Researcher: The site on the ribonuclease VapC mixes exposed hydrophobic side chains with charges and open backbone groups. How does an 88-residue minibinder cover the greasy parts while satisfying the polar ones?

The target is: MTMVDEILFADTNVFLAATDRSRKHHAEARELLQAAGGGKAVLAVSGQIIREYLVVATRPVEVNGLGLAVEDALKNIDVFTRPPFLFCEESERVSRRLRDLVQTHRLTGKRVHDGNIVATMLAEGIDRLITENAGDFASFKEIEAIGLAFMRL

The starting binder is: MSTERAARLLRQLELRVRFFERYFGDDEELRDARELALRLLEEAKRAFERGEFDESIEEEIKEFWRVISRIARREFERFLGRDWEIVR

This is the structural model for those sequences.
């Protein structure tokens, strides 16, 4: 299977890396988004990804945000919330899957957010995640996490 | 093909058809593509229920994905331009 034939769920930090020129994987993230817009890769997101992006994108630089004006952050959201990017709903089914993942993996605190990404993916039959930090998802055996540095287009 | 893989492909097909309908469902120029998408989804569901979901169905799904990708790319470029960028 090639990347074109499979849906990749994109973690929030992919879009942050594509936005922030100072990020270590900025170039890889930008290349991935260009590939998605050009039909060479298929990326999916969810409402969680959008909310997390908006929080960091509009947060002041002095507290580790990107400092974007609201209008610019919303413009960016418009790029990856329209075709050919896919949008996964945060349904009751996702909530039920999250509860199962919390129990199985003993998720606590902020790790529950990572679990919700996995729950969202599984609800739509997506088992591949693209992220800056694949190690953060290593314990989730239900999916394959792929780091931006190791992506092949 | 395992039942698990077939189920994943079917869910992914459902996602893509739902998304296509949301964004292109009223587009008269895309009526034939929409009808193909709906027929494929029904065919895939029946095949799954009968245990007949195989590589032939997978190949049809992949062809549909390629068709949708071309349509989505064309509309994306029309809306955002060929040299679109994320704003910093």
């Amino acid at each position: 299977m090639t990347m074109v034939d499979e849906i990749l769920f994109a973690d929030t930090n992919v879009f942050l890396a594509a936005t922030d020129r100072s990020r270590k994987h900025h170039a890889e993230a930008r290349e991935l988004l260009q590939a998605a817009g050009g039909g060479k890769a298929v990326l999916a997101v969810s409402g969680q990804i959008i909310r997390e992006y908006l929080v960091v994108a509009t947060r002041p630089v002095e507290v580790n945000g990107l400092g974007l004006a609201v209008e610019d952050a919303l413009k960016n959201i418009d790029v990856f919330t329209r075709p050919p990017f896919l949008f996964c709903e945060e349904s009751e089914r996702v909530s039920r899957r999250l509860r199962d993942l919390v129990q199985t993996h003993r998720l606590t605190g902020k790790r529950v957010h990572d679990g919700n990404i996995v729950a969202t993916m599984l609800a739509e039959g997506i088992d591949r995640l693209i992220t800056e930090n694949a190690g953060d998802f290593a314990s989730f055996k239900e999916i394959e996490a792929i780091g931006l540095a190791f992506m092949r287009l | 093909m395992s039942t698990e893989r077939a189920a994943r492909l079917l869910r992914q097909l459902e996602l893509r058809v739902r998304f296509f309908e949301r964004y292109f469902g009223d587009d008269e120029e895309l009526r034939d593509a929409r009808e193909l998408a709906l027929r494929l989804l029904e065919e895939a569901k029946r095949a799954f229920e009968r245990g007949e979901f195989d590589e032939s169905i997978e190949e049809e799904i992949k062809e549909f994905w390629r068709v949708i990708s071309r349509i989505a790319r064309r509309e994306f470029e029309r809306f955002l331009g060929r040299d679109w960028e994320i704003v910093r």

Modeller: It uses its first helix, third helix and C-terminal tail. All structures here, and all verdicts on whether binding rises, falls or holds, are computed rather than measured.

Researcher: If R11I+F76H were made, would you call the result a stronger or weaker binder?

Modeller: Weaker, by prediction. Binder Phe76 lies against target Gly37, Val79, Arg82, Pro84 and Phe85; the smaller, more polar histidine keeps only Gly37 and Pro84. Ile11 loses the arginine's hydrogen bond to the target's Ala123 backbone. Either replacement could contribute.

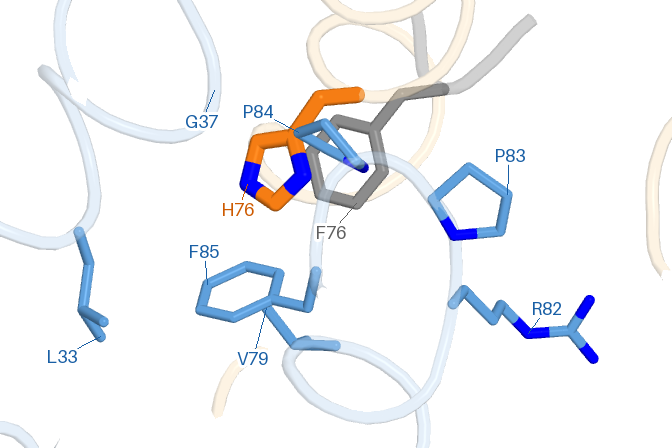
F76H near target Gly37, Val79 and Pro84, with the old side chain gray, the new one orange and target residues blue. Throughout, dashed lines are the polar contacts of just the one model drawn; only those that persist from model to model count as bonds in the text.

Researcher: Were the binder to carry L15R+I86V, how would it fare against the baseline?

Modeller: Likely far worse, with no reliable placement on the target. Binder Leu15 normally touches target Leu86 and Glu124, while Ile86 in the tail meets target Thr19, Leu33, Asn76 and Val79. Adding charge at one hydrophobic contact and trimming the other may undermine both.

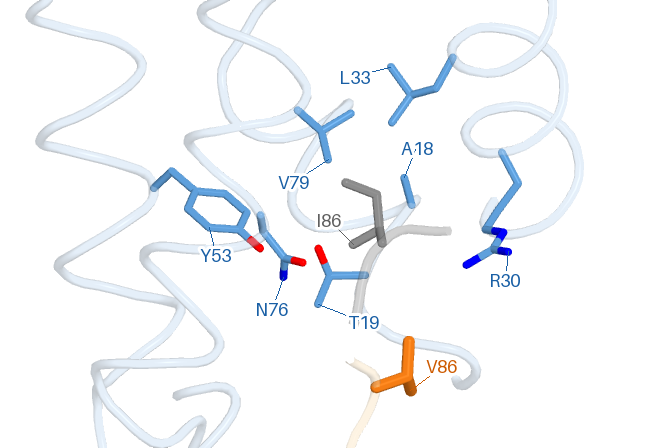
I86V near target Thr19, Leu33 and Val79, with the mutant laid onto the earlier pose.

Researcher: Would you expect Q12Y+F76W to help the binder engage the target?

Modeller: No, it should hinder engagement greatly, and the docking becomes uncertain. Binder Gln12 hydrogen-bonds to the target's Gly125 backbone. Tyrosine may not reproduce that bond, and tryptophan may be too bulky for Phe76's place.

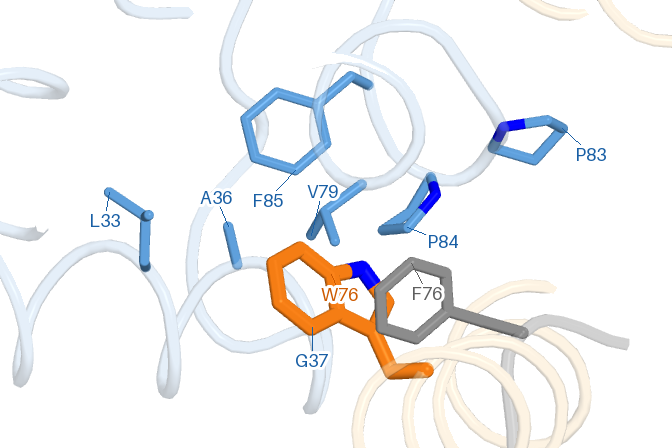
F76W among target Gly37, Val79, Pro84 and Phe85.

Researcher: Does R11D+V87A make a stronger or weaker binder?

Modeller: Weaker, in the model. Asp11 only grazes target Glu124 and Gly125, and plausibly suffers from sharing Glu124's charge. In the tail, Ala87 touches target Leu66, giving up valine's contact with Asp72 and backbone hydrogen bond to Asn76.

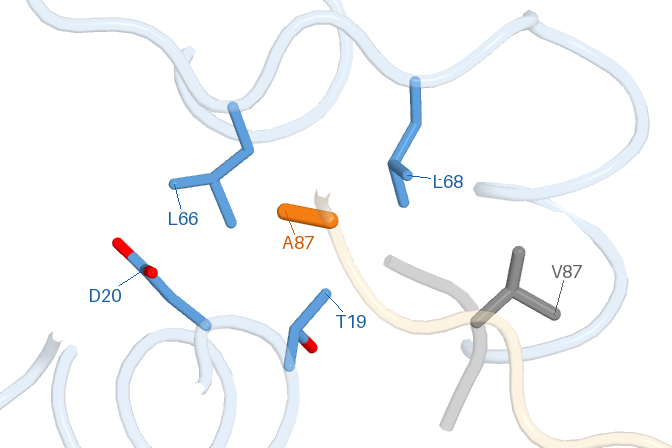
V87A near target Leu66 and Leu68, with the old binder laid onto the new pose.

Researcher: How would W84I+R88F fare against the baseline?

Modeller: Likely worse. Binder Trp84 spans target Leu33, Gln34 and Val79, whereas isoleucine hardly reaches Val79. Phe88 finds target Arg21, His26 and Arg30, but forfeits the arginine's salt bridge to Asp20 and hydrogen bond to Leu66. The new contacts apparently don't repay the losses.

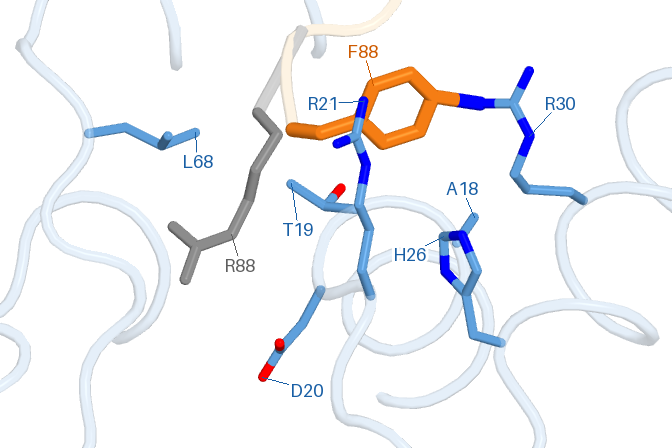
R88F beside target Thr19, Arg21, His26 and Arg30.

Researcher: Would you expect F19D to help?

Modeller: Yes, it should help, and it becomes the baseline. Phe19, in the binder's first helix, covers target Arg82, Pro83, Phe85, Leu86 and Phe87. Aspartate keeps only Leu86, which binder Arg16 now touches too. These contacts don't explain the gain; perhaps a small polar group suits the backbone exposed here.

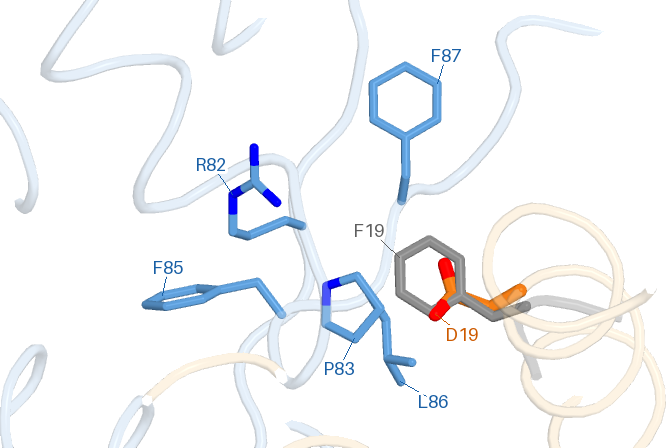
F19D beside target Phe85, Leu86 and Phe87.

Researcher: With R16K+R22Y+F79Y, is the binder stronger or weaker?

Modeller: Predicted to be much weaker, in a shifted pose. Lys16 retains target Ile7 but loses the arginine's contacts with Val42 and Leu86 and its hydrogen bond to the Val4 backbone. Tyr22 surrenders a salt bridge to target Glu89 and finds no lasting partner. Tyr79 still rests on target Arg82, so the first two look more suspect.

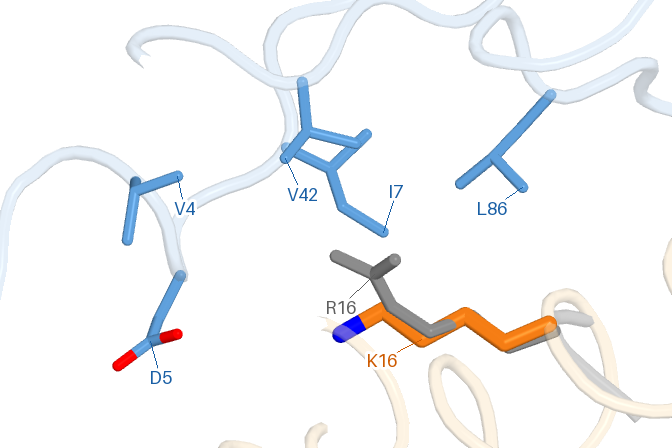
R16K near target Val4, Ile7, Val42 and Leu86.

Researcher: How would a mutant carrying R11K+L15R+Y23W compare?

Modeller: Likely far worse, with no trustworthy binding geometry. In the baseline, binder Leu15 nestles against target Leu86, Cys88 and Glu124, and Tyr23 hydrogen-bonds to the target's Thr81 backbone. Both mutants containing Arg15 fare badly, suggesting charge is unwelcome there, though neither isolates it.

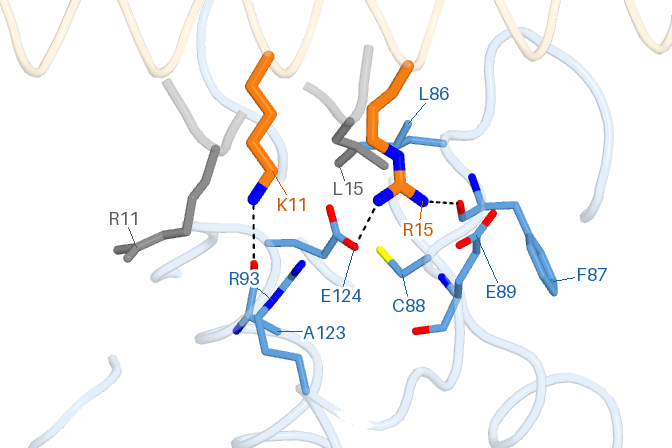
L15R and R11K near target Leu86, Cys88 and Glu124.

Researcher: Would L15V+L80I help engagement?

Modeller: No, it should hinder it severely; the model cannot settle the complex. Both replacements stay hydrophobic but branch closer to the backbone, which helices tolerate less well. Valine may also fall short of target Leu86 and Cys88, and Ile80 may meet target Val79 differently.

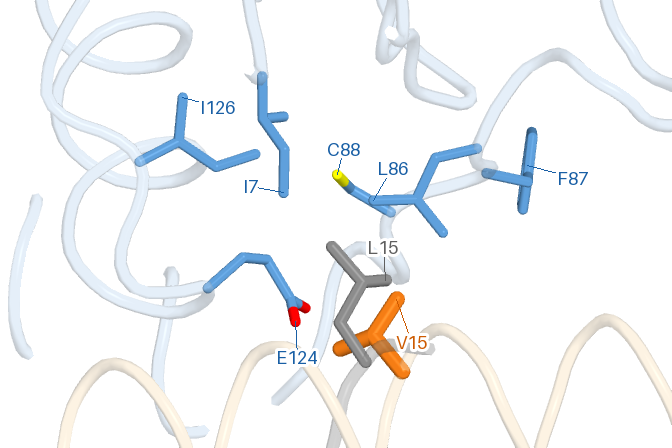
L15V facing target Leu86, Cys88 and Glu124.

Researcher: Would you call Q12Y+F76T stronger or weaker?

Modeller: Much weaker, as computed, and it docks differently. Tyr12 touches target Val4, abandoning Ile7 and the Gly125 hydrogen bond. Thr76 keeps only target Gly37 from the phenylalanine's broad patch. Every replacement of Phe76 so far accompanies a loss, though always alongside another change.

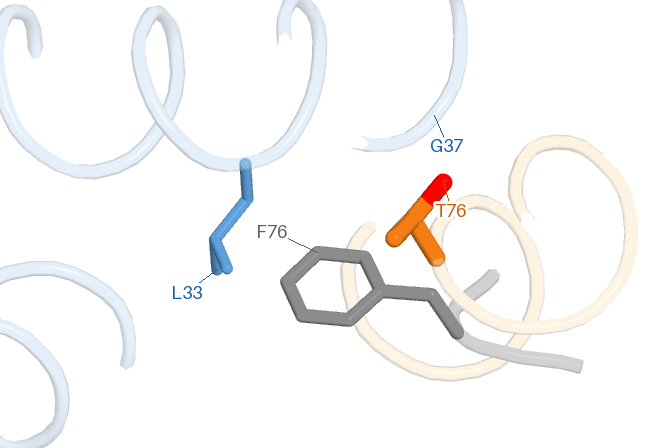
F76T near target Leu33 and Gly37, with the old binder laid onto the new pose.

Researcher: Were the binder to carry S69L+R88Q, how would it fare?

Modeller: Likely better, so this becomes the baseline. Ser69, in the binder's third helix, just brushes target Val4; leucine sits against Val4 and Gly39, plausibly filling a gap. Arg88, which by now touches only target Thr19, gives way to a neutral glutamine that hydrogen-bonds to target Arg21. Binder Gln12 also gains a backbone hydrogen bond with target Glu124. The credit can't be divided.

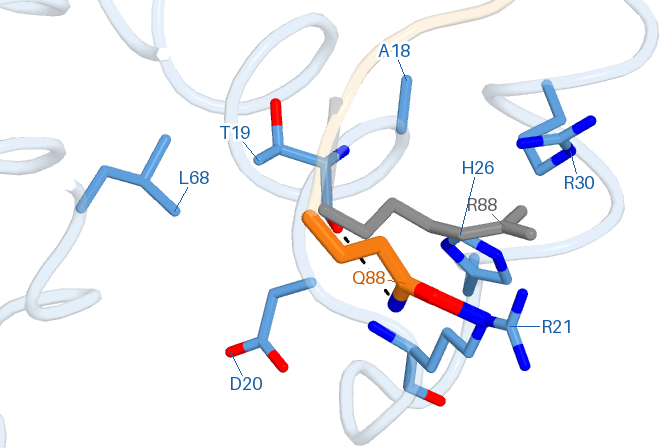
R88Q near target Thr19, Asp20 and Arg21.

Researcher: Would you expect R11V to help?

Modeller: No, predicted engagement seems unaffected, and the baseline stays. Valine keeps target Glu124 and loses Gly125, but removes a positive charge near target Arg97, so the effects may cancel. This hints that His76 mattered more than Ile11 in the first mutant.

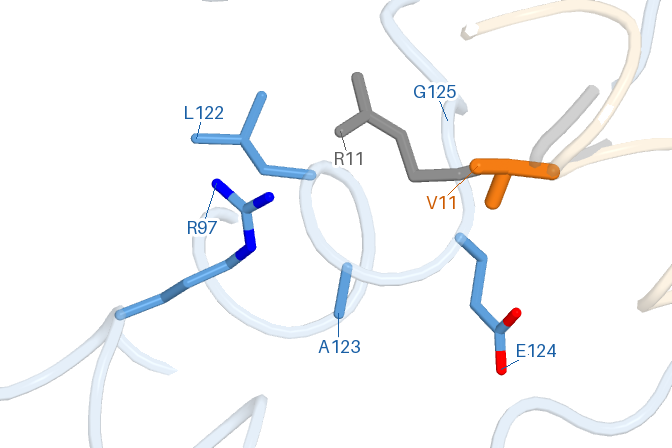
R11V near target Arg97, Glu124 and Gly125.

Researcher: Is Y23L+F79Y stronger or weaker?

Modeller: Far weaker, by prediction. Leu23 keeps target Pro83 but loses Arg82 and, having no hydroxyl, the hydrogen bond to Thr81. The salt bridge from binder Arg22 to target Glu89 also goes. Tyr79 adds a hydrogen bond to target Arg82, which points suspicion toward Leu23, although both mutants carrying Tyr79 do poorly.

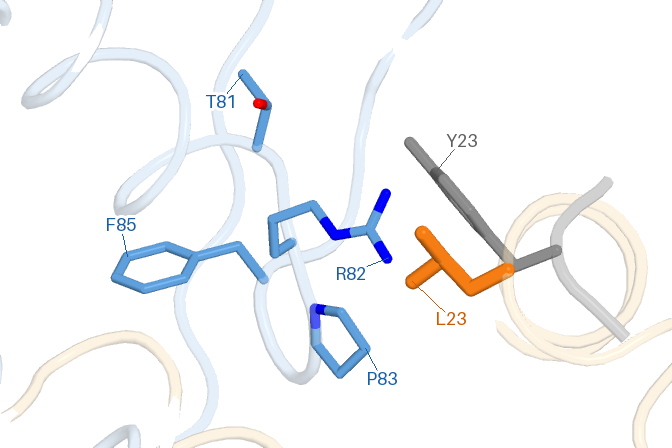
Y23L beside target Thr81, Arg82 and Pro83.

Researcher: How would D19N+I57L+L80Y fare against the baseline?

Modeller: Likely better, and all three are carried forward. Binder Tyr80 preserves leucine's contacts with target Val79 and Arg82 and adds a hydrogen bond to Arg82. Asn19 touches target Leu86 and bonds to the Phe87 backbone, as aspartate does in the baseline, but without the charge. Binder position 57 has no persistent target contact either way. Tyr80 is a tempting explanation, but is not isolated.

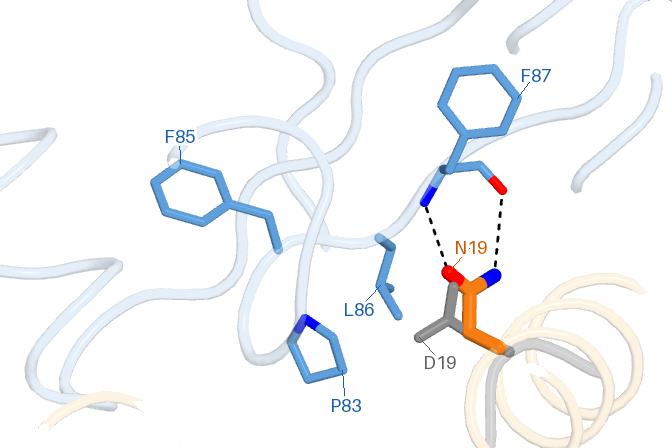
D19N beside target Leu86 and Phe87.

Researcher: Would I86L help the binder engage?

Modeller: No, engagement looks unchanged in the model, so the baseline keeps isoleucine. Leucine drops target Thr19 but still meets Ala18, Leu33, Asn76, Val79 and Phe80. This largely hydrophobic pocket seems to accept either isomer.

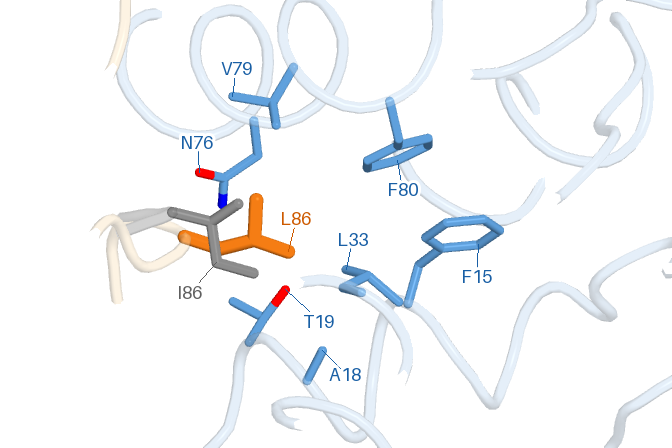
I86L among target Ala18, Leu33, Val79 and Phe80.

Researcher: Which design comes out best overall?

Modeller: The one carrying F19N+I57L+S69L+L80Y+R88Q relative to the start. It is predicted to bind far better, with a confidently modelled interface.

Its sequence is: MSTERAARLLRQLELRVRNFERYFGDDEELRDARELALRLLEEAKRAFERGEFDESLEEEIKEFWRVILRIARREFERFYGRDWEIVQ

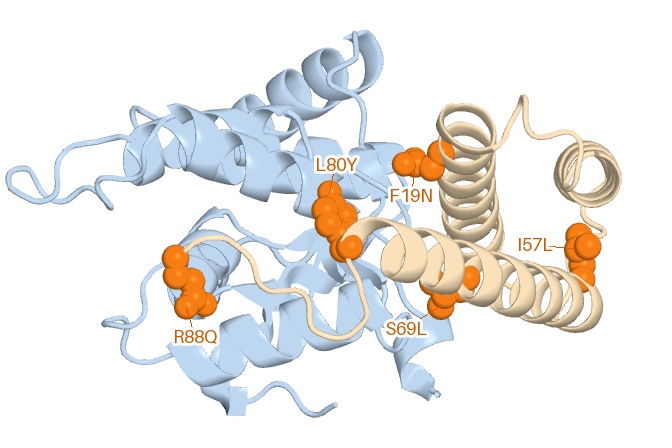
The final complex, with the target pale blue, the binder pale orange and side chains that differ from the start as orange spheres.

Researcher: What does this target want from a binder?

Modeller: The predictions favor hydrophobic anchors edged by polar contacts, though many positions change only in combination. In the binder's first helix, they favor Leu15 against target Leu86 and Cys88, a small polar residue at 19, and Gln12 and Tyr23 bonding to target backbone. Arg16 and Arg22, the latter paired with target Glu89, seem worth keeping, while position 11 accepts valine.

In the third helix, they favor Leu69 by target Val4, Phe76 across Gly37, Val79 and Pro84, and Tyr80 bonding to Arg82. The tail does best with Trp84 over target Leu33, isoleucine or leucine at 86, and glutamine at 88.

They disfavor mutants that charge or shorten binder position 15, put an acid at 11 or tyrosine at 12, replace Tyr23 or Phe76, or shrink Trp84. Covering more surface is not always favored either, since position 19 does better with aspartate than with phenylalanine.